Side-chain changes in a minibinder against a pyridoxamine 5'-phosphate oxidase family protein

The surface this binder covers is a stretch of beta strands and their neighbouring loops on a pyridoxamine 5'-phosphate oxidase family protein. It offers two tryptophans and several smaller nonpolar side chains, interspersed with polar and charged groups. The binder is a helical protein of 93 residues. All structures and binding outcomes here are computational estimates, and none has been measured.

Target sequence: MKLTGVGNIVQIEGTCKEVLDKTEWVAIATCGESGPHLVATWGGYMRALKTEDSGILIIPAGYYNITEENLKKNPQVELLIASQKVQGTNTLGQGCCISGKGEVQTSGKYADLAKSKFSWARGALVITIEKINTQL

Starting binder sequence: LKRQKKRVARKIGKTVFVLSGLFGKINADPEEKGQLEPLMGIFEDADKYDPEKLAKDTAGFSENGKEFARKFLELRDLVAERQRLTAEEKALQ

In silico complex, binder last:
Amino acid sequence: MKLTGVGNIVQIEGTCKEVLDKTEWVAIATCGESGPHLVATWGGYMRALKTEDSGILIIPAGYYNITEENLKKNPQVELLIASQKVQGTNTLGQGCCISGKGEVQTSGKYADLAKSKFSWARGALVITIEKINTQL
Amino acid sequence: LKRQKKRVARKIGKTVFVLSGLFGKINADPEEKGQLEPLMGIFEDADKYDPEKLAKDTAGFSENGKEFARKFLELRDLVAERQRLTAEEKALQ
Repeated sequence: MKLTGVGNIVQIEGTCKEVLDKTEWVAIATCGESGPHLVATWGGYMRALKTEDSGILIIPAGYYNITEENLKKNPQVELLIASQKVQGTNTLGQGCCISGKGEVQTSGKYADLAKSKFSWARGALVITIEKINTQL
Repeated sequence: LKRQKKRVARKIGKTVFVLSGLFGKINADPEEKGQLEPLMGIFEDADKYDPEKLAKDTAGFSENGKEFARKFLELRDLVAERQRLTAEEKALQ
């Protein structure tokens, strides 16, 4: 459905942007038939694929076949990030949960960007952000 | 039920912090950083792993690499538990 992605753009700001800028590792959860399927990427990979499009995160897609299959059936995706270098509520350290809709694209501008920077990539996992929660 | 969710959320956060630290150690060590690509391969198919199979498939990894893999499985299980608790919470509404 396009309506939730147009006119209601959610951008990464504040504390969650600080976490995203510093996280070393990103967990990626999708909905499988028997429960969540969890994969990962490196924070630096995601940060390297910047776009002018608001509310979009891009991850270079190497394999991710099960993730791709899950997203075709249910586009919900959740990213879990954390950094010990960002001030949290009570201690140094902060986590964020970024929820949205995802798609593995093997062609188009996002796929081209991923392939240009990561020769092993077959495309891009493109995430349209819908919700950001600074507490995991 | 609220208390259970708070406990799981704290464990998820702690586990992600530990994983971030282990990445830093592995990536900074020239002898270990080569493990990052095989680790990502394990993560692409993590659903097939229990602790015994993981130990077999990571037997040649450094201690940091082995611990990274173990913590990823822990994170997987915690995310599944949070999903279960969330579904239970919705069912009570």

The binder meets the target through helices 1, 2 and 4. Each mutant is made from the baseline, meaning the best design so far, and compared with it. The starting binder is the first baseline.

Changing phenylalanine 72 to alanine, in helix 4, is predicted to weaken binding. The phenylalanine rests against the target's Trp25, Leu38 and Val39. The mutant cannot be placed reliably, so its contacts are unknown, but a methyl group probably covers too little of this nonpolar patch. Phe72 stays.

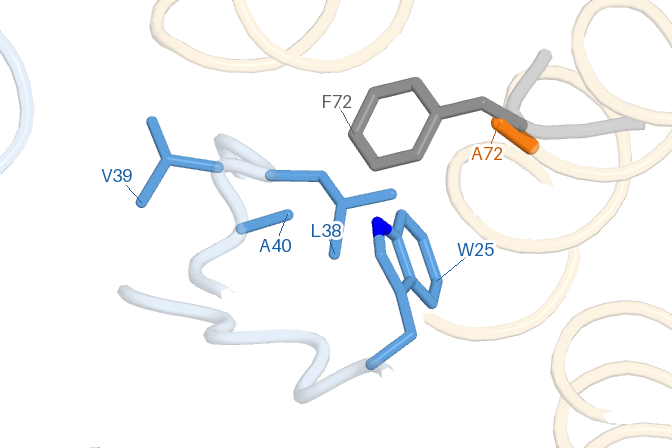
Phenylalanine 72 to alanine, with the old side chain in gray, the new one in orange, and target residues Trp25, Leu38, Val39 and Ala40 in blue. The close-ups each come from a single predicted structure, whose polar contacts are dashed; only those that persist from model to model count as bonds in the text.

Arginine 82 to valine, also in helix 4, weakens predicted binding. The arginine forms a salt bridge with the target's Glu78, which uncharged valine cannot do. That is a plausible cause, although the mutant's position on the target is uncertain. The baseline stands.

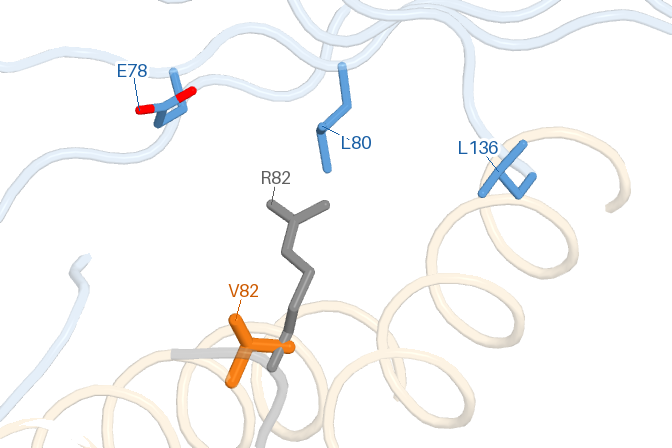
Arginine 82 to valine, beside the target's Glu78, Leu80 and Leu136.

With phenylalanine 17 changed to leucine in helix 1, modelled binding rises sharply. Both side chains touch the target's Ala82, Gln84 and Gly93, but leucine exchanges Gln94 for Ser83. A smaller, branched side chain may settle into this junction of strand and loop more easily than a rigid ring. This mutant becomes the baseline.

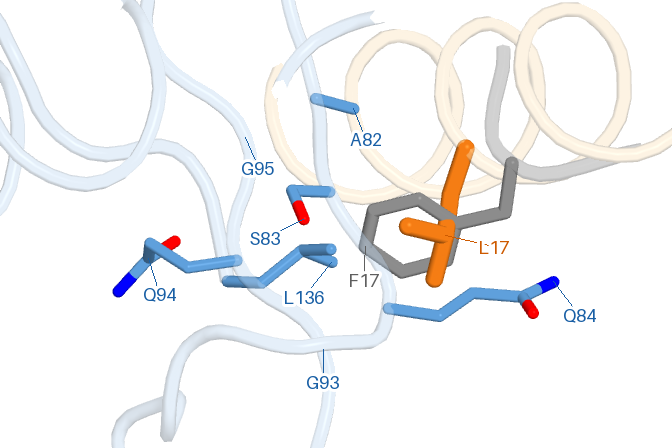
Phenylalanine 17 to leucine, among the target's Ala82, Ser83, Gln84, Gly93 and Gln94.

The prediction for alanine 80 to methionine, in helix 4, is essentially no change. Either residue lies against the target's Pro36, and the longer side chain finds no additional partner. Alanine is retained.

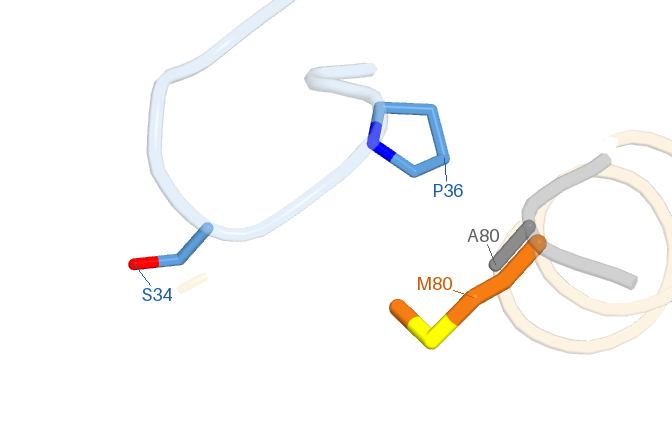
Alanine 80 to methionine, near the target's Ser34 and Pro36.

In this model, valine 16 to tryptophan in helix 1 appears to leave the binder far worse at binding. Valine sits on the target's Leu80, Ile81 and Ala82. Tryptophan also reaches Trp25 and Ala27, but the binder shifts. Helix 2 gains hydrogen bonds, while the binder's Ile12, Leu17 and Ser20 each lose an interaction. The bulky ring seems to unseat helix 1, and the change is dropped.

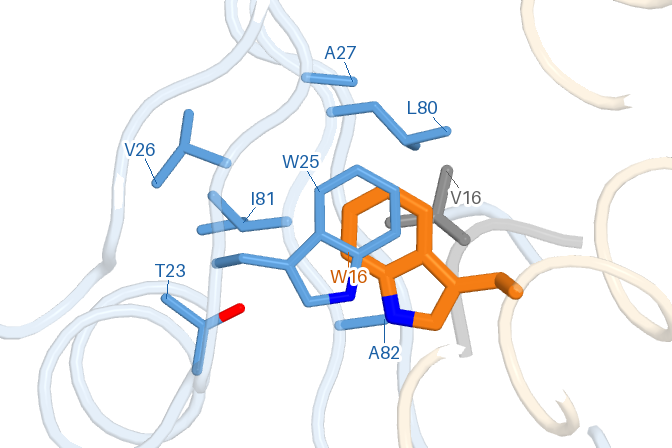
Valine 16 to tryptophan, with the target's Trp25, Ala27, Leu80, Ile81 and Ala82.

Changing arginine 82 to tyrosine is predicted to weaken binding. Tyrosine gives up the salt bridge to the target's Glu78 and finds no lasting partner. Elsewhere, binder Phe43 gains contact with target Ala40, while binder Leu75 parts from target Leu80. Size apparently cannot substitute for charge, and arginine stays.

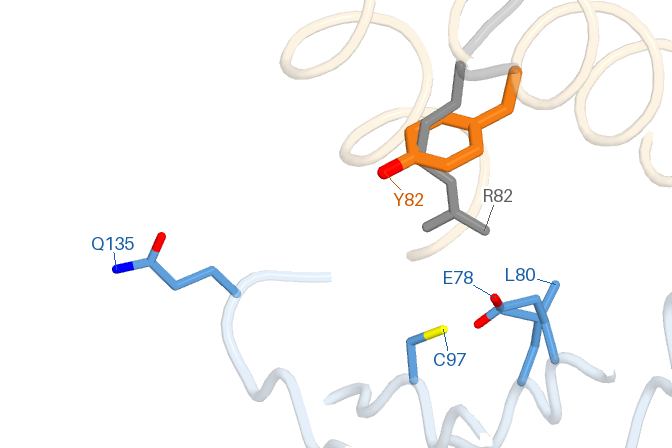
Arginine 82 to tyrosine, near the target's Glu78, Leu80, Cys97 and Gln135.

Glutamate 44 to arginine, in helix 2, has little effect on computed binding. In this baseline, glutamate only grazes the target's His37, Val39, Tyr63 and Tyr64, and arginine merely brushes Val39 and Tyr64. Such loose contact may explain why reversing the charge is tolerated. The change is not kept.

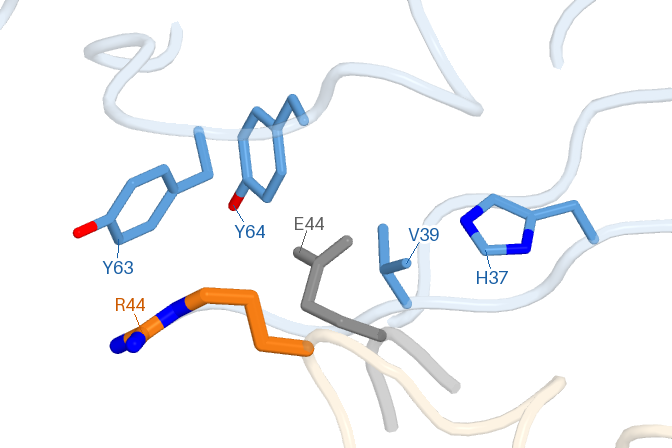
Glutamate 44 to arginine, alongside the target's His37, Val39, Tyr63 and Tyr64.

Given valine 16 to histidine, predicted binding stays about level. Histidine preserves valine's contacts, touches the target's Trp25 and hydrogen bonds to its backbone. However, binder Ser20 loses its hydrogen bond to the backbone of target Ala82. Gain and loss may cancel, and valine remains.

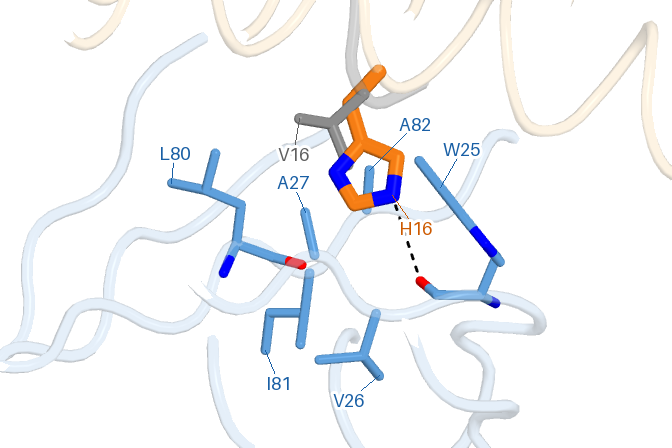
Valine 16 to histidine, with the target's Trp25, Leu80, Ile81 and Ala82.

The computed result for serine 20 to glutamine, in helix 1, is a gain. Serine hydrogen bonds to the backbone of the target's Ala82. Glutamine instead bonds to Thr23 and the backbones of Glu24 and Trp25, while lying against Trp25 and Ala82. Its longer reach and its amide, which both donates and accepts hydrogen bonds, probably suit these polar groups. This mutant is the new baseline.

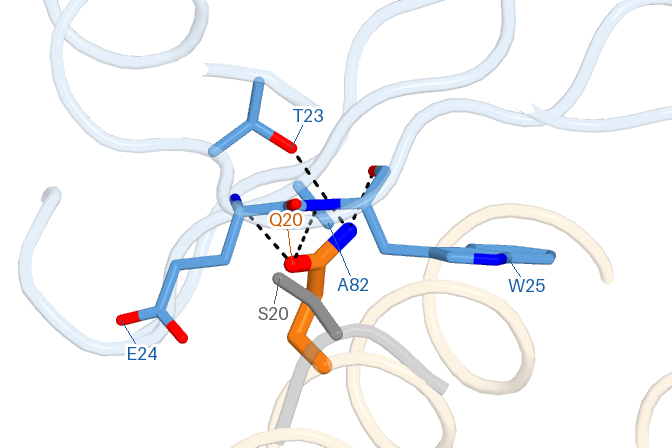
Serine 20 to glutamine, beside the target's Thr23, Glu24, Trp25 and Ala82.

As modelled, arginine 82 to glycine leaves the binder much worse at binding. The salt bridge to the target's Glu78 disappears, with no stable contact in its place. Glycine also tends to destabilize helices, which may add to the cost. The baseline is unchanged.

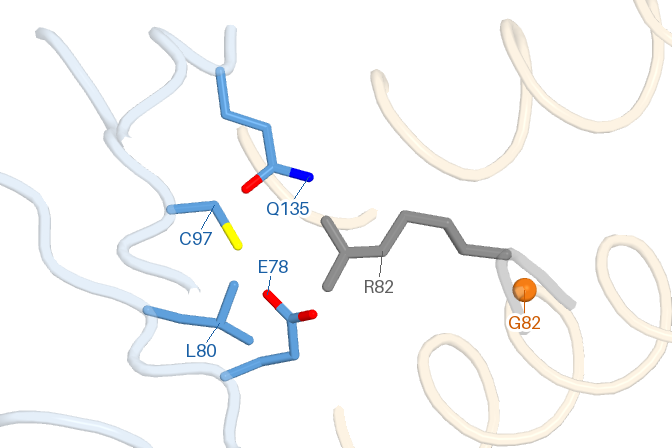
Arginine 82 to glycine, near the target's Glu78, Leu80, Cys97 and Gln135.

Changing alanine 9 to tyrosine, in helix 1, is predicted to leave binding about the same. Alanine scarcely reaches the target's Gln135. Tyrosine touches both Asn133 and Gln135, hydrogen bonding to the former and, through its backbone, to the latter. The contacts do not explain the lack of benefit. Alanine stays.

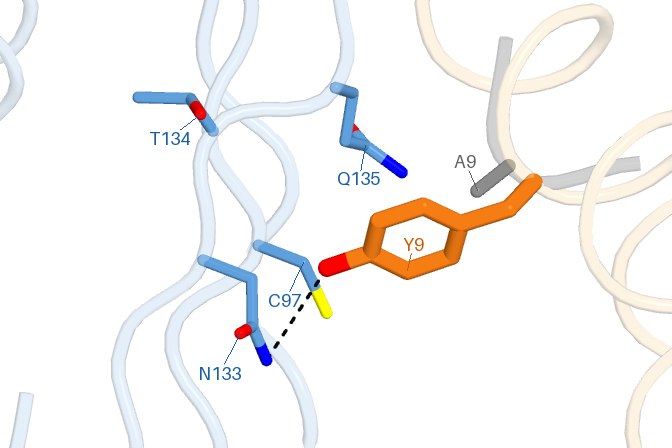
Alanine 9 to tyrosine, with the target's Cys97, Asn133, Thr134 and Gln135.

Glutamate 44 to glutamine in helix 2, together with phenylalanine 68 to methionine in helix 4, improves predicted binding. In the current baseline, glutamate rests on the target's Tyr64 and hydrogen bonds to its backbone. Glutamine still touches Tyr64 but bonds to the backbone of target Ala40, perhaps because its amide can donate a hydrogen bond. Methionine, more flexible than the ring it replaces, maintains contact with target Trp25. Binder Phe43 also gains contact with target Ala40, while binder Asp47 loses its packing against target His37. Neither change can be credited alone, and both enter the baseline.

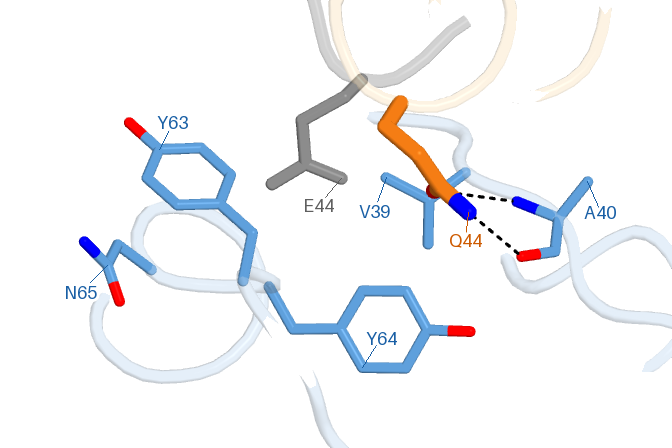
Glutamate 44 to glutamine, among the target's Val39, Ala40, Tyr63 and Tyr64.

With alanine 80 changed to lysine, expected binding holds roughly steady. Lysine touches only the target's Pro36, as alanine and methionine do, suggesting that extra length offers little here. The change is set aside.

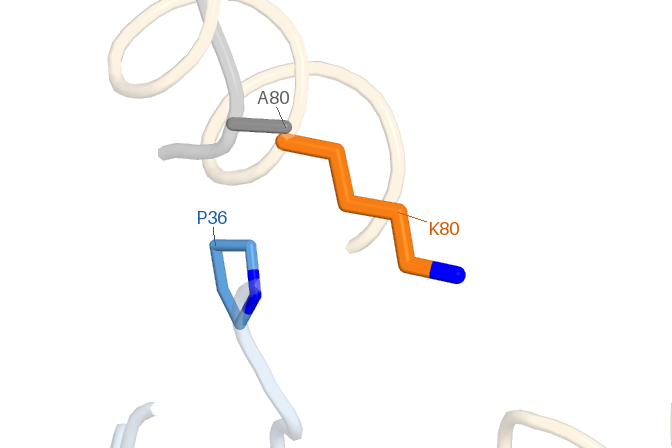
Alanine 80 to lysine, next to the target's Pro36.

The prediction for methionine 40 to valine, in helix 2, is a loss. Methionine stretches across the target's Ala40, Thr41 and Trp42, whereas valine reaches only Trp42. Contacts around target Trp25 also rearrange, with binder Gln20, Phe43 and Leu75 losing packing there as Leu19 and Phe23 gain interactions. Valine is probably too short to fill the space, and methionine is kept.

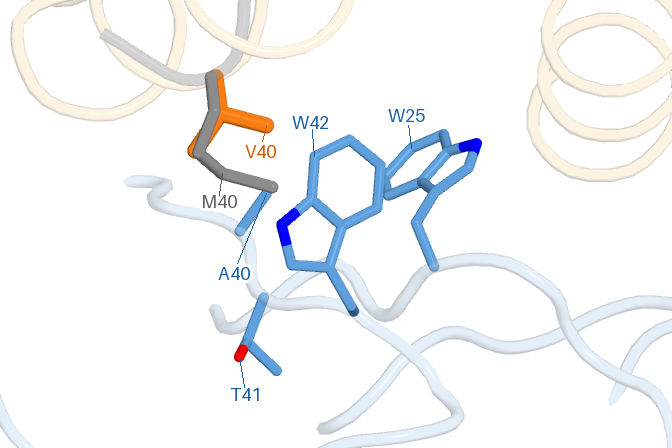
Methionine 40 to valine, with the target's Trp25, Ala40, Thr41 and Trp42.

In this model, arginine 82 to leucine appears to make binding far weaker. Leucine has no persistent target contact, and the binder's Val16, Leu17 and Val79 lose contacts, although Phe72 and Gln83 gain some. Since leucine suits helices well, the missing salt bridge to target Glu78 is a likelier cause than helix disruption. Arginine remains.

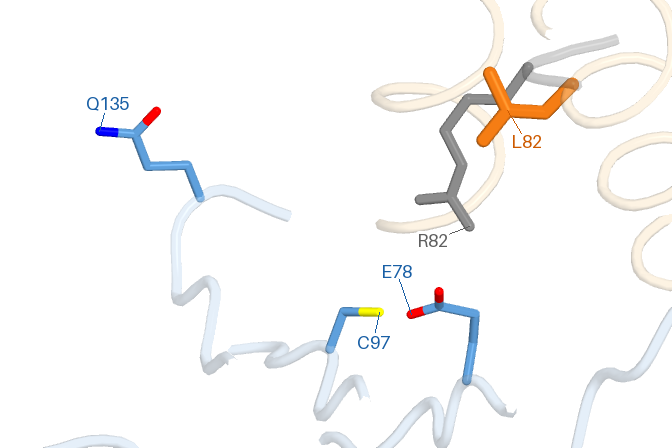
Arginine 82 to leucine, near the target's Glu78, Cys97 and Gln135.

Changing leucine 36 to aspartate, in helix 2, is predicted to weaken binding greatly. Both residues touch the target's Trp42, but pressing a carboxylate against that ring probably strips away water without supplying a partner for the charge. Binder Gln44 also loses its hydrogen bond to the backbone of target Ala40. Leucine stays.

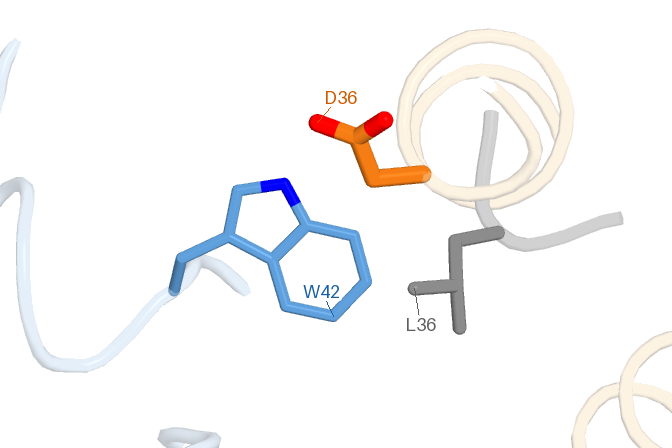
Leucine 36 to aspartate, beside the target's Trp42.

The best design overall carries phenylalanine 17 to leucine, serine 20 to glutamine, glutamate 44 to glutamine and phenylalanine 68 to methionine. It is predicted to bind far better than the starting binder, and its interface is modelled with confidence.

Final binder sequence: LKRQKKRVARKIGKTVLVLQGLFGKINADPEEKGQLEPLMGIFQDADKYDPEKLAKDTAGFSENGKEMARKFLELRDLVAERQRLTAEEKALQ

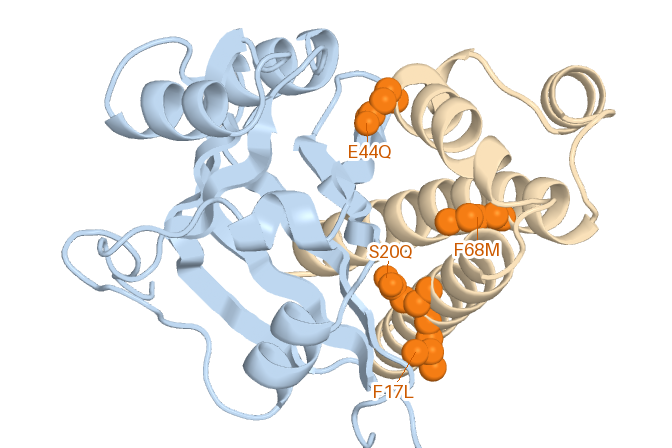
The whole final complex, with the target in pale blue, the binder in pale orange, and side chains that differ from the start as orange spheres.

Against this target, the predictions favor nonpolar side chains sized to the surface beneath them. The binder's Phe72 covers the target's Trp25, Leu38 and Val39, while a long methionine at binder position 40 and a leucine at 36 cover target Trp42. In helix 1, leucine is much preferred to phenylalanine at 17, and position 16 accepts valine or histidine. Among polar contacts, the predictions favor arginine at 82, paired with target Glu78, and glutamine at 20, reaching target Thr23 and the adjoining backbone. Glutamine at 44 and methionine at 68 are favored as a pair.

The changes to avoid, by these predictions, are replacing the binder's Arg82 with an uncharged residue, shrinking the side chains at 40 or 72, crowding position 16 with tryptophan, and putting aspartate at 36. The larger side chains tried at 9 and 80 are tolerated but bring no predicted gain, even where they add contacts.